The target was a flavodoxin-like domain-containing protein from Aliidiomarina, possibly one domain of it: MVIDILVGTTSGNTEFLADMLHEELKQRGHSVRFHDNPQLNDLPTNDGFWLICVATHGAGEVADSMLDLNDQLQQQQPSLKGVQGAILSVGDSSYDTFCQAGKDIEHVVVGLGVHLISPRFDIDMMTSSDPEQSAVNWLQSWASKLGS

The starting binder was an antibody Fv: VH: EVQLQQSGPELVQPGASVKISCKTSGYSFTSSYLHWVKQSHGKSLEWIGGIYPRDGSASYKQSFKDKATLTVDKSSSTAYMELNSLTSEDSAVYYCATTLFDYWGQGTLVTVSA VL: DILLTQSPAILSVSPGERVSFSCRASQSINSQLHWFQQRINGSPRLLIEYATRLESGIPSRFSGSGSGTDFTLTINSVESEDIADYYCQQFSITSPTFGSGTKLEIK

Predicted structure:
């Protein structure tokens, strides 16, 4: 199946994790498109799969590379009925805005009709001993539900 | 089949509270938003608020922030709305609806009698 | 908040006539406009989403048009079961609003 990986990062940690998920999905036989600055006009909005990998920036805002998509979704409010997705959220539990960007984007896409195949997965960079393996294990927990 | 089954009619006194339910089936309750809408007799529909059952996050129209409280019970796939400090202005039919307003409950009549 | 003005308040037509319902938004809402039917004692029923997209199971005599601020719902040939109130809605995750409605009567 065709999977669009949508990355919102400022420091590279989230992009690195997204790259690992990219390789895992390709090894499983999926056609994967990687968006390091996602734009709504480049995405399917009536079918397909959105894998969202986002870091929290500043005072709980989405990371810089996700700002365009977030604004476009908020302004256009398109129907995303028929789109499936999953969300990886990267944050630091020492901040009171921990994973807030992931929570915010989840509410937007679900409010527009996206069906999340799995609960949002939050990676705490403060406490996680192996964030790479955690992300891959998470993907493996739902990847068998993807269609061919 | 997606179904939203609401609790029955309520007759309540001014100053009381009422809690109405919306039991859902036929879709993933925790992966969708649920909205509440008010319709007073002879008047249009008015959005009250919405809740995301996975995390319990609720958003409200400003005029309802002190009137309504939205909650969920994930284990029973049921959403609730509590209306407090009831007045005659709260007499209405209340609906629950799915994320894109494509499925609606049958409505719950609330009557606040003097 | 976005204000939706529906006109007229009441449409009275004969069976088989073409009828159009008007909804005007106070600011551009692109195509974020839905149409609902509500029969007496019934719940709202989604007819048209995003200005022009007919919902599954809705008769093809219903159609929607418009974008920006001016929107129209049309019934090509009115049938007796179309007696209802019709509402437009500006869809939004956090602040959806509804128009005041138009009542359709059949002579």

Binder residues are labelled HC (heavy chain) or LC (light chain) and numbered sequentially along each chain; unlabelled residues are the target's. No binder was made or tested, so all structures and outcomes are predictions.

The site comprised helical residues within Q74–Q76 and K103–L112, together with the loops that followed them. Initially, the heavy chain covered E106, H107, V110 and G111, the light chain engaged Q76–S79, and LC E49 and LC E55 formed salt bridges with K81.

## Variant 1: LC Q32->N

LC Q32, in CDR-L1, hydrogen-bonded to the Q76 backbone and rested against Q77. One would expect the asparagine variant to bind far more weakly than the starting design. It had no reliable pose, perhaps because the shorter amide could not reach the backbone.

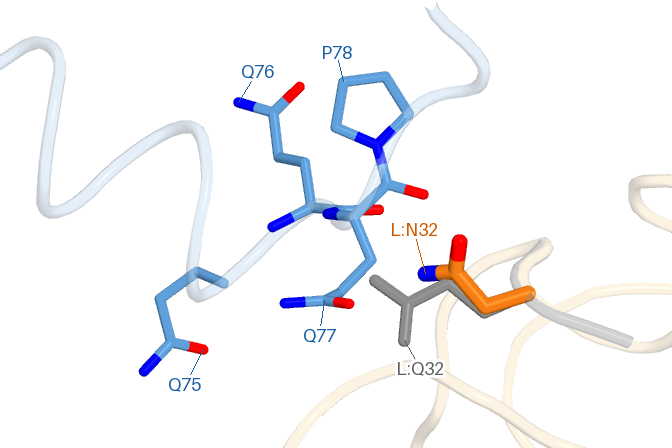
LC Q32->N overlaid on the earlier pose near Q75–P78, with the old side chain gray, the new one orange and target residues blue. Throughout, dashed lines are the polar contacts of just the one model drawn; the discussion ignores those that don't recur across predictions.

## Variant 2: HC Y33->V/HC R54->Y

HC Y33, in CDR-H1, lay against H107, V110 and G111, while HC R54, in CDR-H2, formed a salt bridge with E106 and touched P119. The predicted outcome was a large loss. No convincing complex emerged; removing a ring and a charge together may have stripped too much from the helix contact.

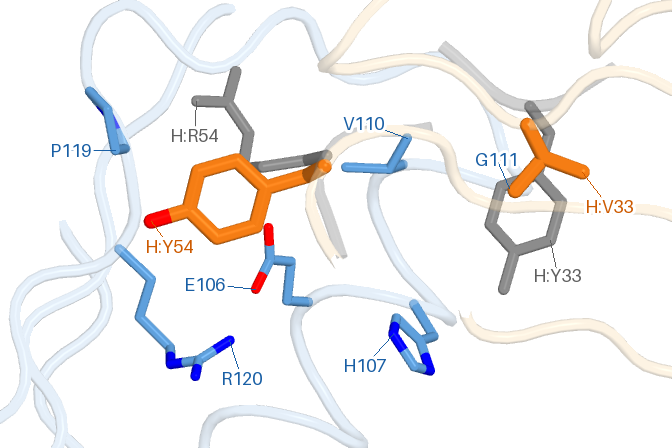
HC Y33->V/HC R54->Y overlaid on the earlier pose near E106, H107, V110 and P119.

## Variant 3: HC S32->R/LC S92->R

HC S32 (CDR-H1) only grazed V110, and LC S92 (CDR-L3) only grazed Q77. The variant was predicted to be a much worse binder. Its placement was uncertain, and either arginine may have crowded a space suited to serine.

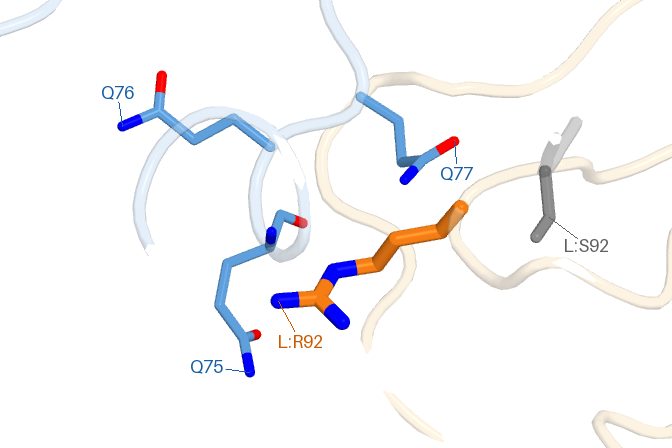
LC S92->R overlaid on the earlier pose near Q75–Q77.

## Variant 4: HC S57->E/LC Q32->K

HC S57, in CDR-H2, scarcely met H107, while LC Q32 bonded to the Q76 backbone. One would expect this variant to bind more tightly, and it became the running best.

HC E57 formed a salt bridge with K103 and leaned on H107, and LC K32 bonded to the Q75 backbone. Elsewhere, HC Y33 gained a hydrogen bond to H107 and HC D102 a salt bridge with K81, while HC R54 left P119. Better charge pairing plausibly helped, although neither substitution was tried alone.

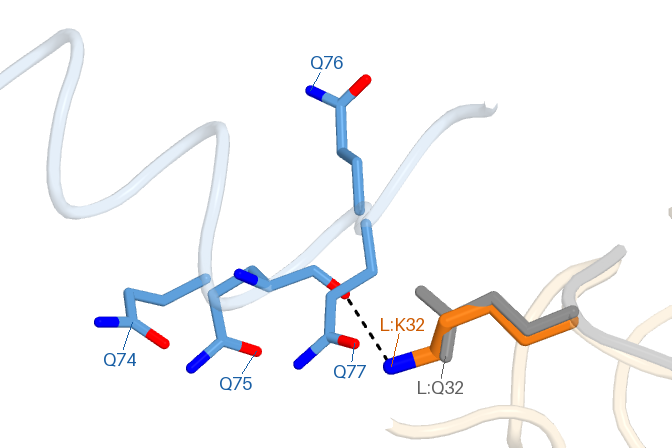
LC Q32->K beside Q74–Q77.

## Variant 5: HC Y33->F/HC Y52->I

HC Y33 now hydrogen-bonded to H107, and HC Y52, in CDR-H2, bonded to E106 while covering H107 and V110. Against the running best, the computed outcome was a heavy loss. No dependable pose was found, possibly because both hydroxyls and one ring were gone.

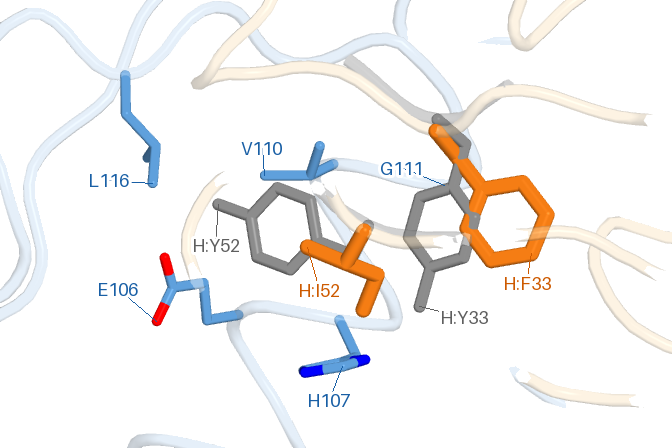
HC Y33->F/HC Y52->I overlaid on the earlier pose near E106, H107, V110 and G111.

## Variant 6: LC K32->R

LC K32 donated a hydrogen bond to the Q75 backbone. In the model, arginine was a roughly neutral change, and lysine was retained. LC R32 merely brushed Q75–Q77, while HC R54 returned to P119. Since glutamine, lysine and arginine all supported a complex and asparagine did not, length may have mattered more than any particular bond.

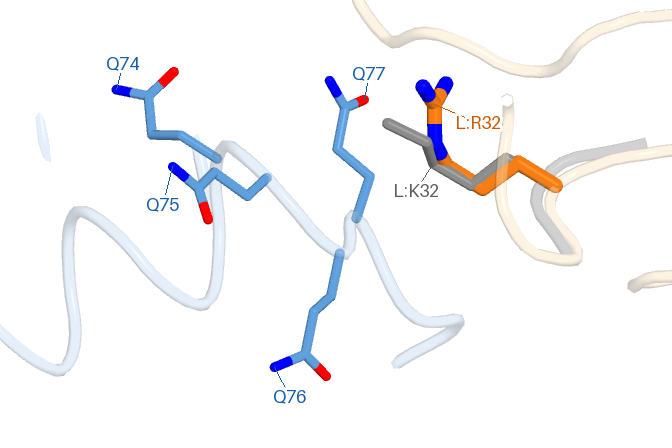
LC K32->R beside Q74–Q77.

## Variant 7: HC D102->N

HC D102, in CDR-H3, formed a salt bridge with K81. One would expect the variant to bind much more weakly than the running best. It could not be placed reliably. Asparagine keeps aspartate's size but lacks its charge, which suggested that the negative charge was important.

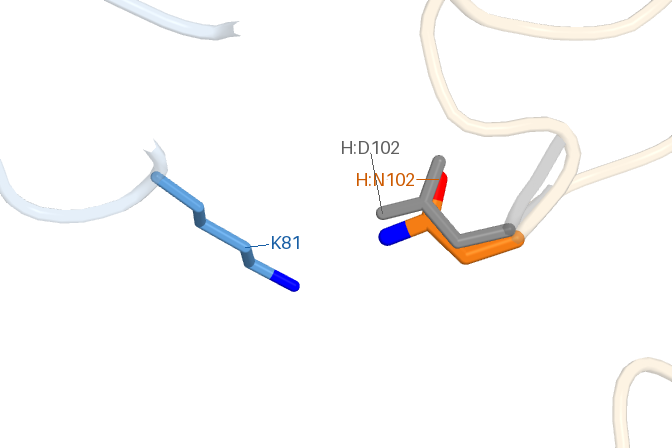
HC D102->N overlaid on the earlier pose near K81.

## Variant 8: HC Y52->R/LC Y50->W

HC Y52 bonded to E106, while LC Y50, in CDR-L2, lay along Q77–S79 and bonded to the backbone of Q77 and S79. The modelled outcome was a large loss, without a credible pose. Arginine could in principle pair with E106 and tryptophan kept an aromatic surface, but either may have lacked the fit of tyrosine.

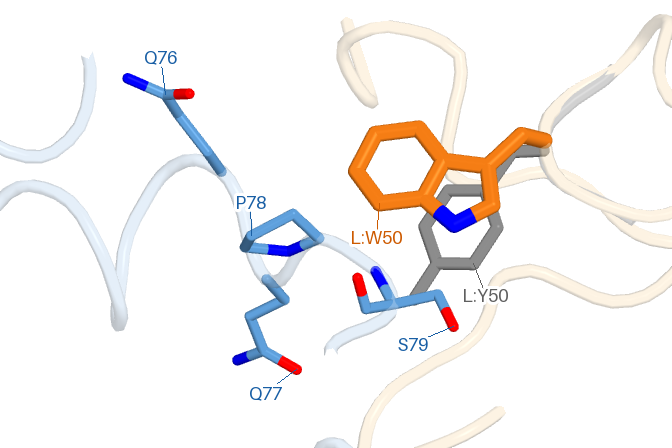
LC Y50->W overlaid on the earlier pose near Q76–S79.

## Variant 9: HC D55->K/LC F91->L

HC D55, in CDR-H2, hydrogen-bonded to H107, and LC F91, in CDR-L3, lightly touched Q77, G111 and L112. The pair was predicted to make a far poorer binder. The complex was unresolved; a charge reversal near K103 may have been unfavorable, though the smaller leucine could also have contributed.

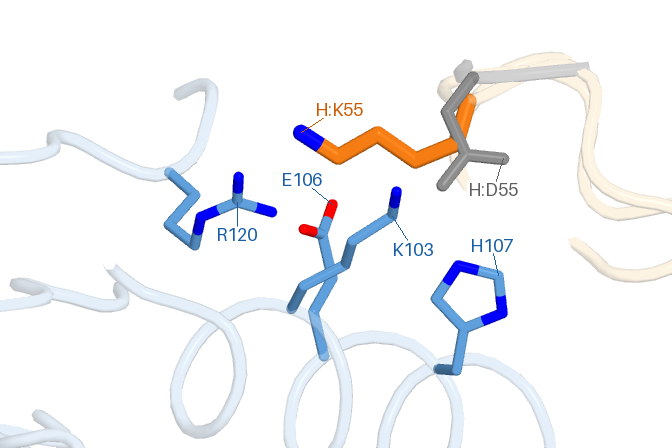
HC D55->K overlaid on the earlier pose near K103, E106, H107 and R120.

## Variant 10: HC S28->D

HC S28, in CDR-H1, made only glancing contact with H115. One would expect the aspartate variant to bind more tightly, and it became the running best. HC D28 rested against H115 and hydrogen-bonded to it. A carboxylate is a good acceptor for a histidine NH, and this added contact probably explained the gain.

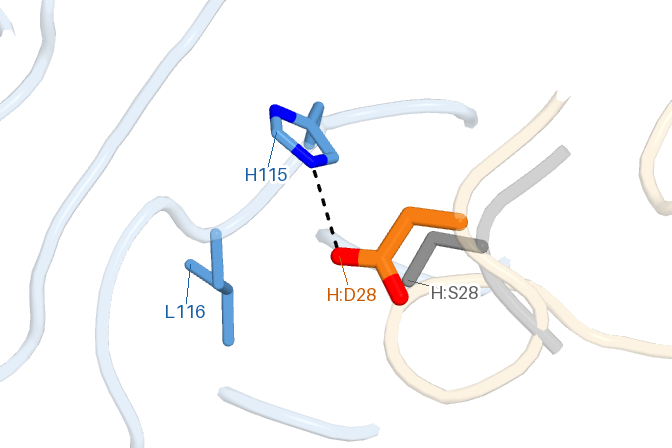
HC S28->D beside H115 and L116.

## Variant 11: HC Y52->G/LC I93->F

HC Y52 spanned E106, H107 and V110. LC I93, in CDR-L3, nestled among Q77, V108, G111 and L112, its backbone bonded to Q77. The predicted outcome was a severe loss, and no pose was trustworthy. Glycine presumably left a gap, while phenylalanine may have overfilled the space around LC I93.

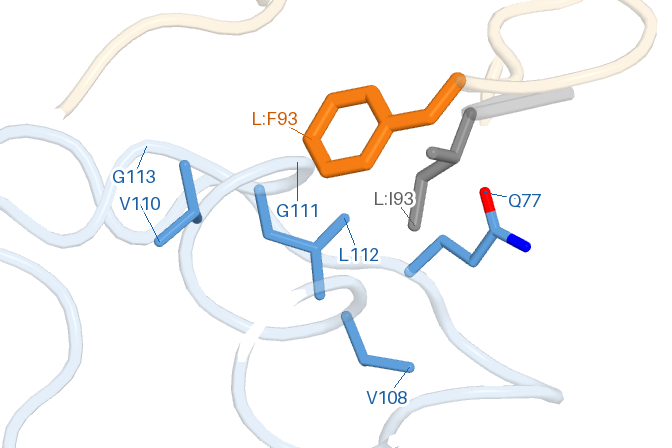
LC I93->F overlaid on the earlier pose near Q77, V108, G111 and L112.

## Variant 12: HC Y33->V/LC N30->L

HC Y33 bonded to H107 and covered V110 and G111, whereas LC N30, in CDR-L1, had no persistent target contact. The variant was predicted to be a better binder and became the running best.

HC V33 only skimmed V110 and G111, and LC L30 skimmed Q75. HC R54 regained P119 but lost its salt bridge with E106. These contacts did not explain the gain. The HC Y33 ring was evidently dispensable here, which cast suspicion on the accompanying substitutions in variants 2 and 5, although the backgrounds differed.

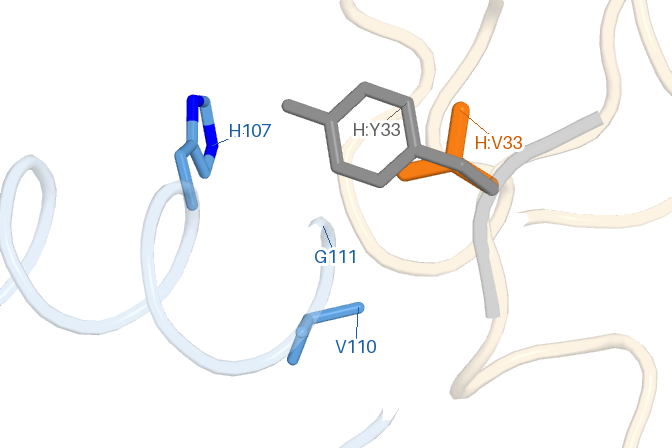
HC Y33->V beside H107, V110 and G111.

## Variant 13: HC Y52->Q/LC Y50->N

HC Y52 still bonded to E106, and LC Y50 to the backbone of Q77 and S79. One would expect the variant to bind far more weakly than the running best. It yielded no settled complex. Amides can form hydrogen bonds, but probably could not replace the reach and flat surface of the rings.

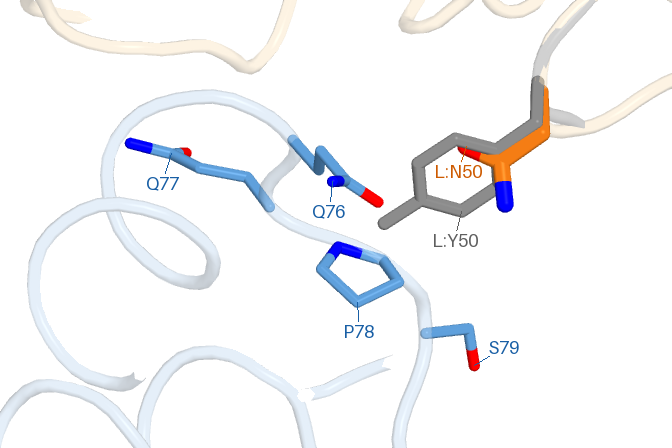
LC Y50->N overlaid on the earlier pose near Q76–S79.

## Variant 14: HC E57->D

HC E57 paired with K103 and leaned on H107. The computed outcome was essentially a wash, and glutamate stayed. The shorter HC D57 kept the H107 contact but lost the salt bridge, implying that this bridge contributed little by itself.

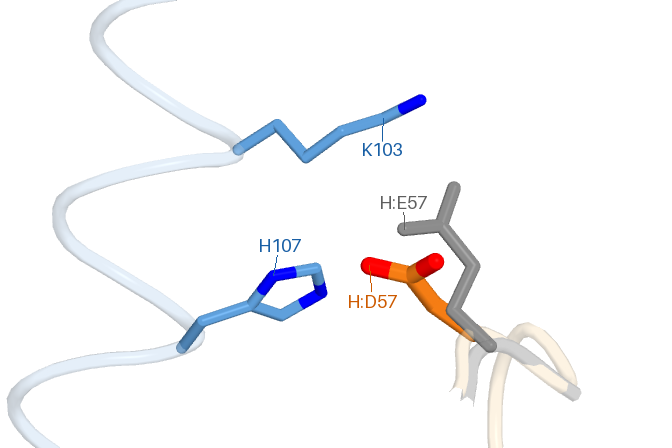
HC E57->D beside K103 and H107.

## Variant 15: HC L100->F/LC F91->S

HC L100, in CDR-H3, lay against K81 and L112, and LC F91 also met L112. The variant was predicted to be a much worse binder.

HC F100 additionally reached S79 and G113, and HC E57 settled against K103, but LC S91 only grazed Q77. LC Y50 lost its packing against Q77 and P78, and LC I93 lost V108. The redistributed bulk may have unseated the light chain, outweighing the new contacts.

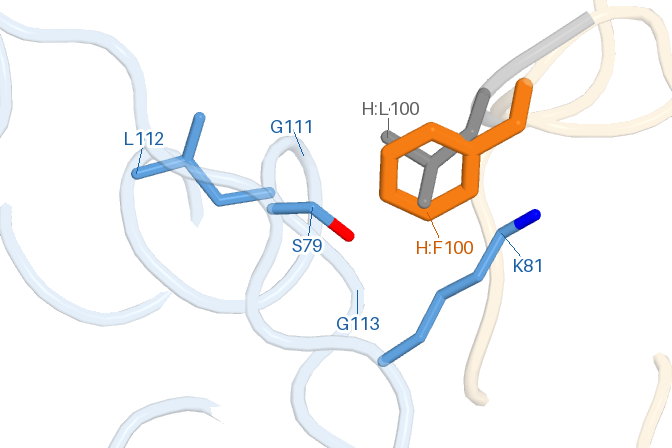
HC L100->F beside S79, K81, L112 and G113.

## What the predictions favored

The best design overall was variant 12, carrying HC S28->D/HC Y33->V/HC S57->E/LC N30->L/LC Q32->K: VH: EVQLQQSGPELVQPGASVKISCKTSGYDFTSSVLHWVKQSHGKSLEWIGGIYPRDGEASYKQSFKDKATLTVDKSSSTAYMELNSLTSEDSAVYYCATTLFDYWGQGTLVTVSA VL: DILLTQSPAILSVSPGERVSFSCRASQSILSKLHWFQQRINGSPRLLIEYATRLESGIPSRFSGSGSGTDFTLTINSVESEDIADYYCQQFSITSPTFGSGTKLEIK

It was predicted to bind far better than the starting design, with moderate confidence in the modelled interface.

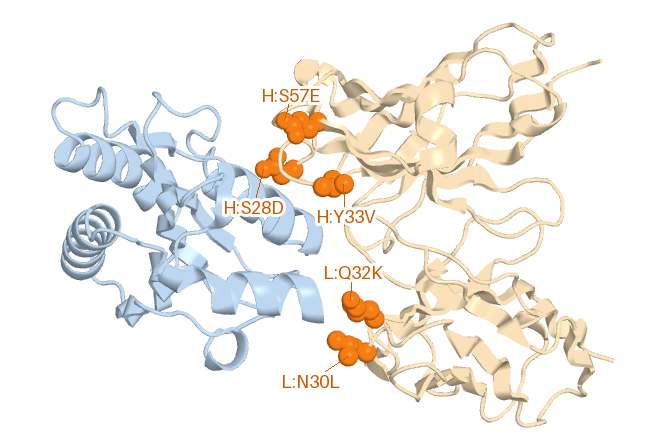
The final complex, with the target pale blue, the binder pale orange and side chains differing from the start as orange spheres.

The clearest preferences, each supported by a single substitution, were for aspartate at HC 28 facing H115, a negative charge at HC 102 facing K81, and a long polar side chain at LC 32 beside Q75–Q77. Either acid served at HC 57, and HC 33 did not require a ring.

The predictions also favored keeping HC Y52 against E106, H107 and V110, LC Y50 along Q77–S79, HC D55 at H107, and the hydrophobic HC L100, LC F91 and LC I93 around L112, although these were only ever changed in pairs of substitutions. They argued against shortening LC 32 to asparagine or neutralizing HC D102 and, less certainly, against replacing those two tyrosines, adding positive charge at HC 32, HC 55 or LC 92, or rearranging the bulk around L112.